# Side-chain substitutions in an antibody Fv directed at a DUF2384 domain

The target, a DUF2384 domain-containing protein from an Acidobacteriota bacterium, poses a problem of mixed chemistry. Its site combines a glycine-containing loop, which offers backbone hydrogen-bond partners, with helical surfaces where nonpolar and polar side chains lie together. A binder has to cover the nonpolar groups without stranding the polar ones.

Target sequence: MATELKERVLSAEELMAEVAEVVQSPEVWLDTPNAQLGGIMPRAMLESAEGQEQLHNLVQMIKHGMFS

Starting Fv: VH: QVQLQQSGAELVKPGASVKISCKASGVTFTKGTINWVKQRPGKGLEWIGQILPLINYANYNGKFKGKATLTADKSSSTAYMQLSSLSSEDSAVYFCARQPLFNPYQKLDYWGQGTSVTVSS VL: DIQMTQTTSSLSASLGDRVTISCRASQDIGNNLNWYQQKPDGTVKLLIYYASNLASGVPSRFSGSGSGTDYSLTISNLEQEDIATYFCQQALGDILTFGGGTKLEIK

Folding the sequences together gives this model.
Amino acid sequence: MATELKERVLSAEELMAEVAEVVQSPEVWLDTPNAQLGGIMPRAMLESAEGQEQLHNLVQMIKHGMFS
Amino acid sequence: QVQLQQSGAELVKPGASVKISCKASGVTFTKGTINWVKQRPGKGLEWIGQILPLINYANYNGKFKGKATLTADKSSSTAYMQLSSLSSEDSAVYFCARQPLFNPYQKLDYWGQGTSVTVSS
Amino acid sequence: DIQMTQTTSSLSASLGDRVTISCRASQDIGNNLNWYQQKPDGTVKLLIYYASNLASGVPSRFSGSGSGTDYSLTISNLEQEDIATYFCQQALGDILTFGGGTKLEIK
């Protein structure tokens, strides 16, 4: 039984570096409920690969202005 | 078509617990939160809390901590709310409602039909 | 918590009328205000989001307006199907809160 690794899985460290690129106070931002995440604080997203993927998507939206 | 289908009405005794379900279809269950809302006659609507099924993470209105427990089962696209230590104050209609991710408006865009809970002495 | 107030709990109007329902927040909410319709059978749907945007499938006779602390839902050319209770909800705070509702009846 083998699970393929996703090419795009970021380490928590890499993801935190991405966050720091787009927000002034990363620790405050991580603990602040975020409307784009349905009112969930971003730090809760760090606990799983699925959450980290969504946090990465949020950071990319901020970085590139991709809002809907 | 999007549907949030809730479990049926409950008649329960004080002190008991009840578990209400909310099954989503026509929408990706993990791309939003499921919110729970209480409606008592004459008291309007109260937000109980929300769960993000993607990571099984719940937030609660402080008024409902210890009363409500939110869970989700991704494999069945079903969210649950358990209400414990029921009293007459818990008699109400309970709604589930979806809030999409990556939408900043905190809008509840789809609602279940409501589940009536009656706590009788 | 941000408190939402709908001072008019019930309202009667005639078919074809223009009706305005008011909602006030306890603080500036920056247009983070949504409106919901609850039909007599209990079903609820989103009408307006971000103070003035119509939700999908909502007739154009519904409109939202306001800013700061004061918001309104307007129904032009009232129809029989508009019998419902209307709730505002603030979307700024961590805890979602709703107005007490305004029940609309048609004479």

Numbering is sequential along each chain. Binder residues are marked heavy or light, and unmarked residues belong to the target. All structures and binding outcomes here are computational estimates, and none has been measured.

At the start, CDR-H2 lies against I40, A44, M45, E50 and Q54, with heavy Q50 hydrogen-bonded to the G38 backbone. CDR-H3 follows the loop from Q36 to G38 and reaches the helix bearing Q54, N57, L58 and M61. Light D94 rests on P33.

## 1. Heavy N103Q + Q106M

The modeled complex suggests that heavy N103Q + Q106M tightens binding relative to the starting design. Heavy Q103 retains the backbone hydrogen bond to Q36. Where heavy Q106 only grazes A35 and G39, methionine packs against A35, G38 and G39, although heavy P104 and light D94 lose their packing. A flexible nonpolar chain plausibly suits these small loop residues, but the two effects cannot be separated. This variant becomes the running best.

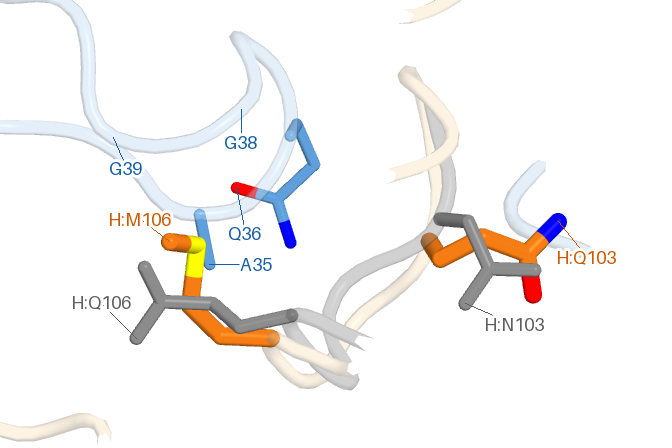
Heavy N103Q + Q106M beside A35, Q36, G38 and G39, with old side chains gray, new ones orange and target residues blue. The close-ups each come from a single predicted structure, whose polar contacts are dashed; the text goes by what most predictions agree on, which may be fewer bonds.

## 2. Heavy I55Y + M106W

If heavy I55Y + M106W were made, binding would probably be severely compromised. In the running best, heavy I55 sits on A44 and M45, and heavy M106 covers the loop. The variant has no reliable pose. Either aromatic ring may be too bulky for its place.

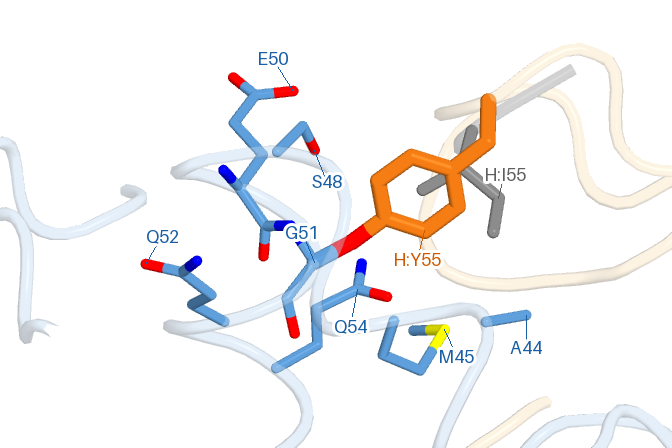
Heavy I55Y with A44, M45 and neighboring target residues.

## 3. Heavy L101E + light D94N

Predicted affinity for heavy L101E + light D94N falls sharply, and the complex cannot be modeled with confidence. Heavy L101 packs against L37, whereas light D94 now only brushes P33. Placing a carboxylate against a leucine is the likelier cost, though neither substitution is tested alone.

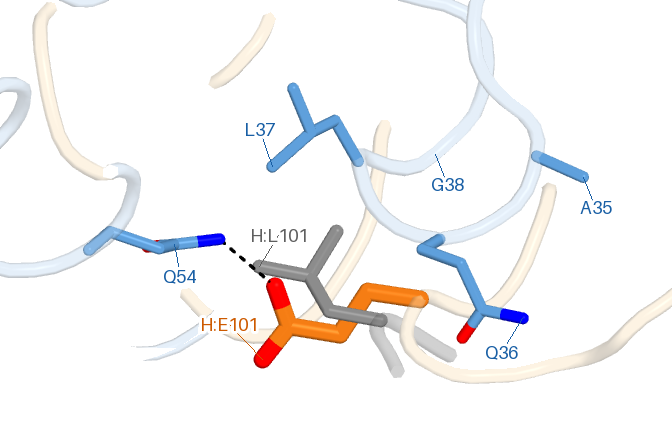
Heavy L101E with L37 and the nearby A35, Q36, G38 and Q54.

## 4. Heavy Y57H + F102H

The model suggests that heavy Y57H + F102H leaves binding essentially unchanged. Heavy H57 still covers I40 and A44. Heavy H102 keeps the main-chain hydrogen bond with Q36 and trades packing on Q54, L58 and M61 for a hydrogen bond to Q54. Heavy T33 also engages G38 and I40, and heavy Q103 bonds with the Q36 backbone. Polar gains may offset the lost packing. The running best stands.

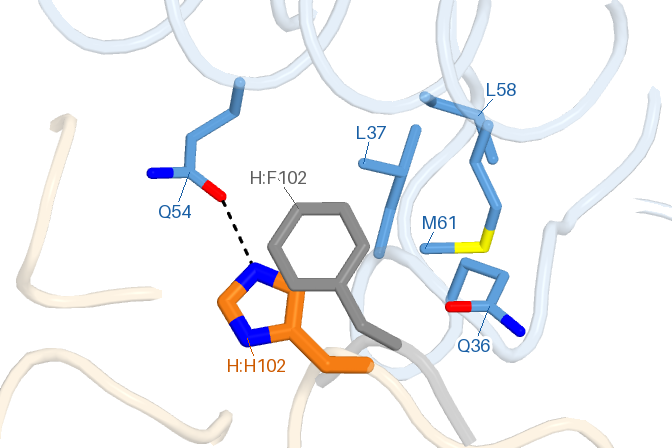
Heavy F102H with Q36, L37, Q54, L58 and M61.

## 5. Heavy P104E

With heavy P104E, binding would probably improve. The proline, in CDR-H3, lies at the fringe of A35 and Q36, and the glutamate only skims Q36 and S68, so direct contacts do not explain the gain. Removing proline's backbone constraint may let the loop settle differently. The substitution is carried forward.

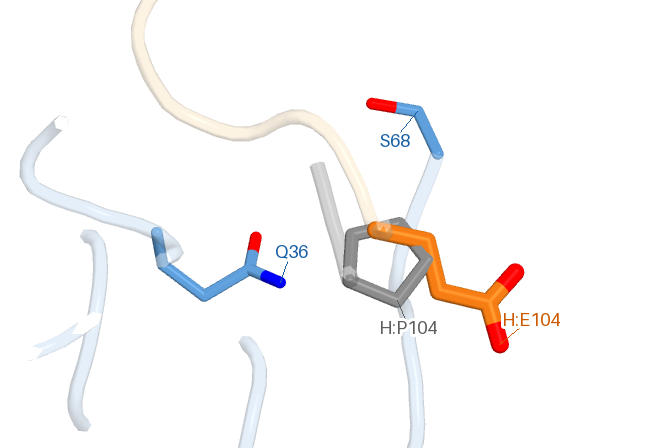
Heavy P104E near Q36 and S68.

## 6. Heavy L54Y + F102Y

Predicted affinity drops steeply for heavy L54Y + F102Y, with no dependable pose. In the running best, heavy L54 meets E50 and Q54, while heavy F102 lies against L37, Q54, L58 and M61. The added ring at the first position or the added hydroxyl at the second could crowd this helix.

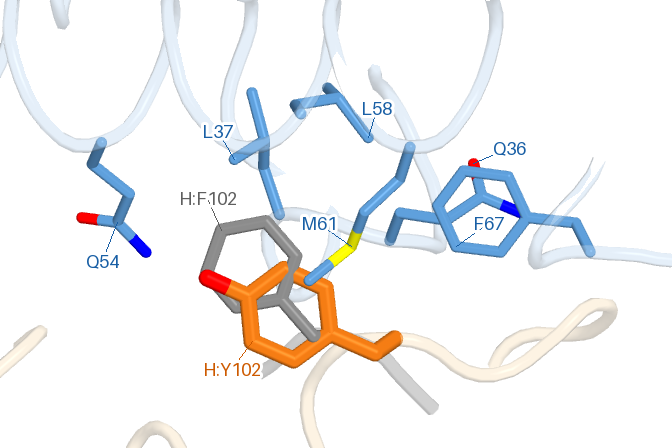
Heavy F102Y with Q36, L37, Q54, L58, M61 and F67.

## 7. Heavy Y57W + E104I

Modeling indicates that heavy Y57W + E104I greatly loosens binding, and the binder's placement becomes uncertain. Tryptophan may overfill the spot on I40 and A44 that holds tyrosine or histidine. Alternatively, a branched nonpolar residue may suit the peripheral heavy position 104 poorly.

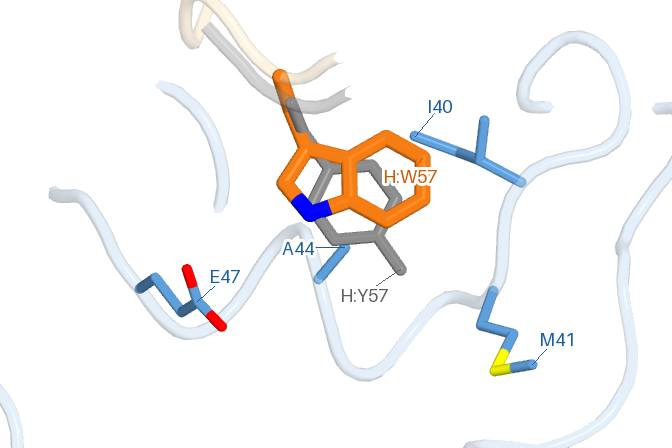
Heavy Y57W with I40, M41, A44 and E47.

## 8. Light D94S

If light D94S were made, binding would probably be unaffected. Aspartate and serine both make only glancing contact with P33, so the charge at this CDR-L3 position appears dispensable. The substitution is not kept.

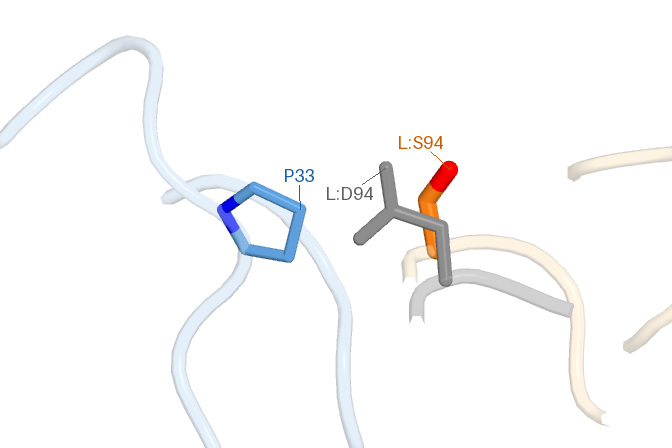
Light D94S beside P33.

## 9. Heavy Q99L

Predicted affinity for heavy Q99L stays about the same. Leucine packs on G38 as glutamine does, while heavy Q50 loses its packing on I40. The amide seems unnecessary here, yet a nonpolar replacement is not automatically a gain. The running best keeps its glutamine.

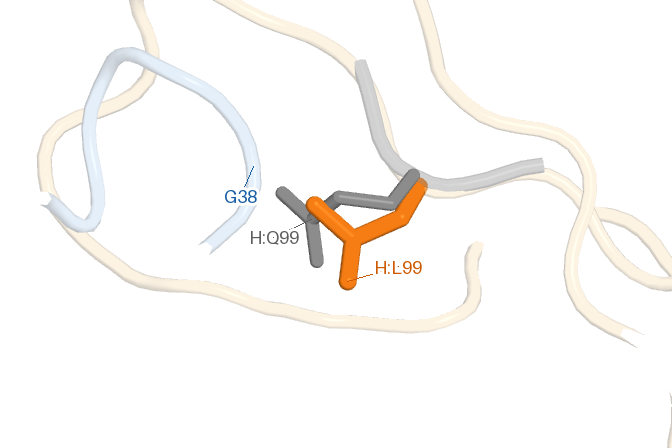
Heavy Q99L beside G38.

## 10. Heavy L101F + Q103K

The modeled complex points to much looser binding for heavy L101F + Q103K. Heavy F101 reaches G38 as well as L37, and heavy K103 stays as marginal as the glutamine it replaces. Heavy T33 gains contact with G38 and I40, but heavy I55 loses A44 and heavy F102 loses L37. The larger ring may displace its neighbors, although the new positive charge could also contribute.

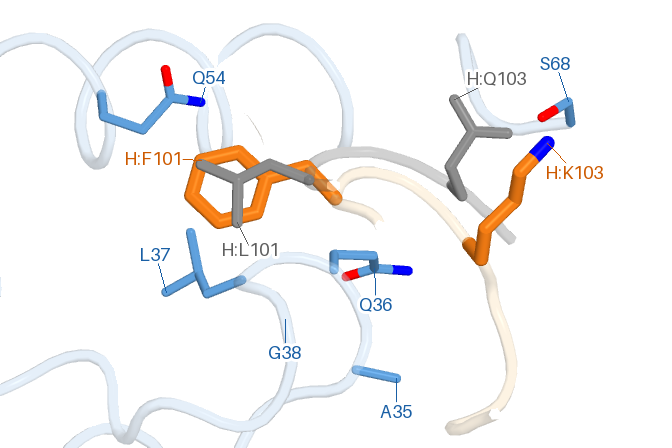
Heavy L101F + Q103K with A35, Q36, L37, G38, Q54 and S68.

## 11. Heavy I55T + E104D

Heavy I55T + E104D would probably weaken binding drastically, and no trustworthy pose emerges. Threonine puts a smaller, partly polar group where isoleucine covers A44 and M45. Aspartate keeps the charge at heavy 104 but shortens its reach. Lost nonpolar cover is a reasonable, unproven explanation.

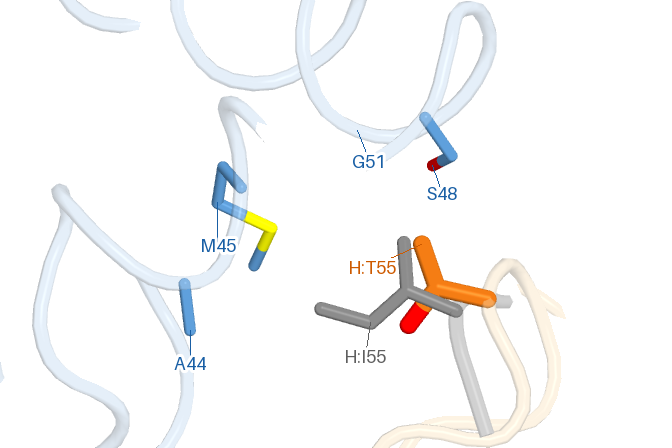
Heavy I55T with A44, M45, S48 and G51.

## 12. Heavy L101I + F102I

Predicted affinity is far lower for heavy L101I + F102I. Both isoleucines keep their predecessors' partners, heavy I102 adds N57, and heavy E104 meets F67. However, packing disappears between heavy Q50 and I40, heavy Q99 and G38, and heavy M106 and G39. Adjacent β-branched residues may reshape CDR-H3 and loosen its fit to the target loop.

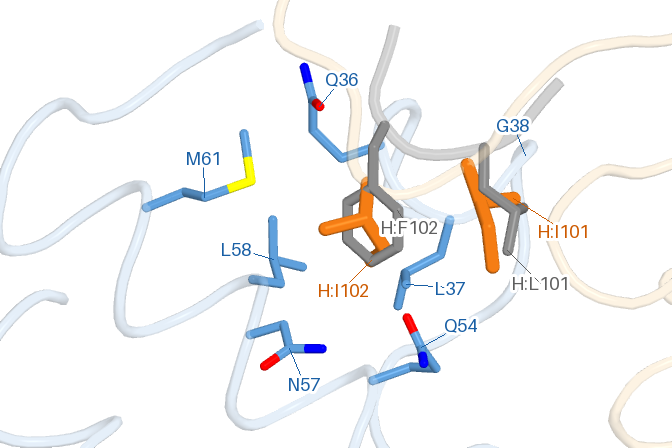
Heavy L101I + F102I with Q36, L37, G38, Q54, N57, L58 and M61.

## 13. Heavy I55Y + L101F

The model suggests that heavy I55Y + L101F weakens binding severely, leaving the pose unresolved. Rings replace the aliphatic side chains that cover A44, M45 and L37. Each substitution also appears in an earlier poor variant, which is consistent with limited room but does not identify the culprit.

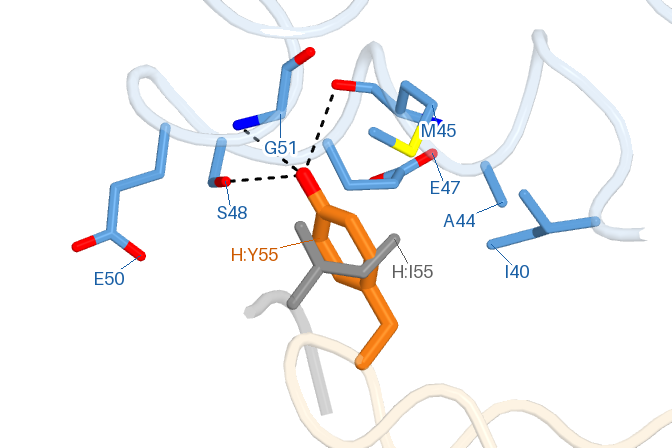
Heavy I55Y with I40, A44, M45 and surrounding target residues.

## 14. Heavy Q99V + light I95T

If heavy Q99V + light I95T were made, binding would probably strengthen. Heavy V99 stays on G38, and light position 95 has no steady target contact before or after. Heavy T33 now packs on G38 and I40 and heavy M106 on G38, while heavy F102 loses L37. Compact valine may let the loop approach more closely than glutamine or leucine does, though an indirect light-chain effect is possible. Both substitutions enter the running best.

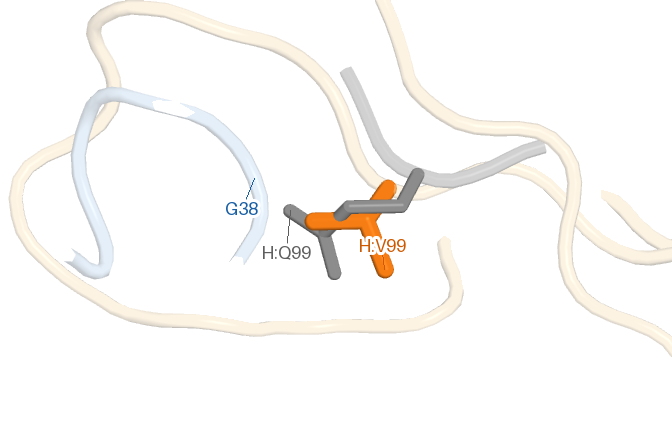
Heavy Q99V beside G38.

## 15. Light G30N + N53K

Predicted affinity for light G30N + N53K barely moves. These CDR-L1 and CDR-L2 positions make no stable contact with the target in either form, so the new amide and charge have no evident partner. Neither is retained.

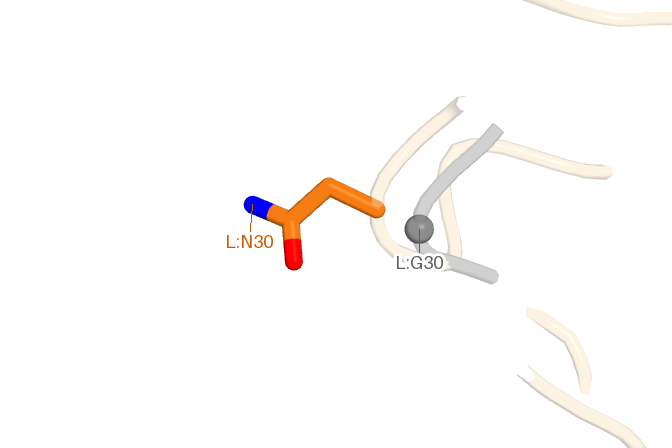
Light G30N, with no target residue close enough to draw.

## 16. Heavy Y57R + F102G

The modeled complex suggests that heavy Y57R + F102G loosens binding greatly. Heavy R57 keeps A44 and forms a salt bridge with E47, but gives up I40. Heavy G102 preserves the backbone bond with Q36 and adds one to S68, yet has no side chain to cover Q54, L58 and M61. Heavy L101 picks up Q54. The new contacts apparently cannot repay the loss of both rings.

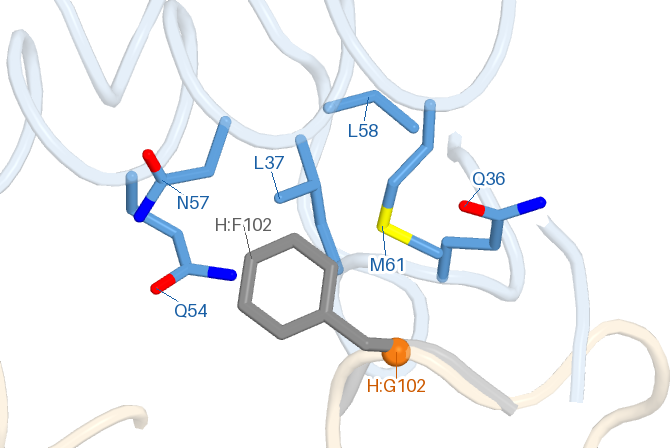
Heavy F102G with Q36, L37, Q54, N57, L58 and M61.

## 17. Heavy Y57H + light D94S

Heavy Y57H + light D94S would probably leave binding as it is. Histidine again covers I40 and A44, and serine remains at the edge of P33. A single flat ring seems sufficient at heavy 57. The running best is unchanged.

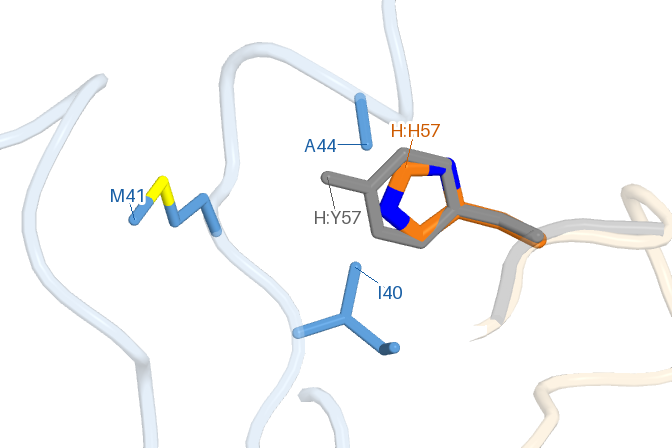
Heavy Y57H with I40, M41 and A44.

## 18. Light L92S

Predicted affinity for light L92S holds roughly level. Neither leucine nor serine steadily touches the target from this CDR-L3 position, which probably explains the indifference. The substitution is not adopted.

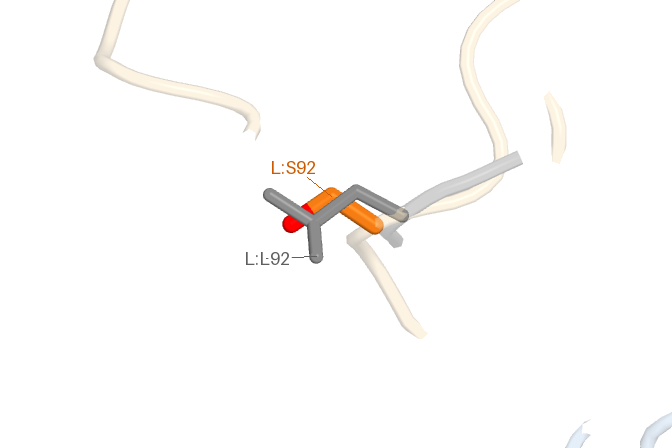
Light L92S, with no target residue near enough to show.

## The best design and what the target favors

The best design overall is variant 14, carrying heavy Q99V + N103Q + P104E + Q106M and light I95T. It is predicted to bind far better than the starting Fv, with moderate confidence in the modeled interface.

Final Fv: VH: QVQLQQSGAELVKPGASVKISCKASGVTFTKGTINWVKQRPGKGLEWIGQILPLINYANYNGKFKGKATLTADKSSSTAYMQLSSLSSEDSAVYFCARVPLFQEYMKLDYWGQGTSVTVSS VL: DIQMTQTTSSLSASLGDRVTISCRASQDIGNNLNWYQQKPDGTVKLLIYYASNLASGVPSRFSGSGSGTDYSLTISNLEQEDIATYFCQQALGDTLTFGGGTKLEIK

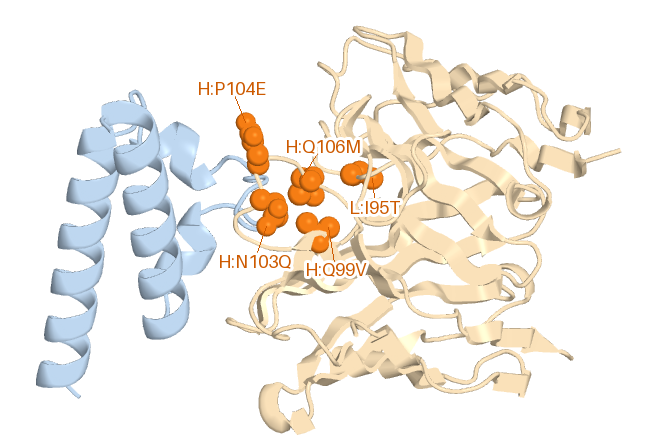
The whole final complex, with the target pale blue, the binder pale orange and side chains that differ from the start as orange spheres.

The predictions favor a heavy-chain interface built around the target loop. Heavy T33 and Q50 hydrogen-bond to the G38 backbone, while compact heavy V99 and flexible heavy M106 supply nonpolar cover. Heavy 104 does better as glutamate than as proline, for reasons the contacts leave open.

Around this center, the models favor aliphatic side chains: leucine at heavy 101 against L37, isoleucine at heavy 55 against A44 and M45, and the leucines at heavy 52 and 54. Heavy 57 accepts tyrosine or histidine over I40 and A44. Heavy 102 bonds to Q36 through its backbone and is best served by phenylalanine against Q54, L58 and M61, with histidine tolerated. The light chain offers little direct contact.

The predictions argue against enlarging these packed side chains, making the aliphatic ones polar, placing β-branched residues at both heavy 101 and 102, or exchanging rings for peripheral polar contacts. Because every large loss involves paired substitutions, these cautions are firmer for the combinations than for any single residue.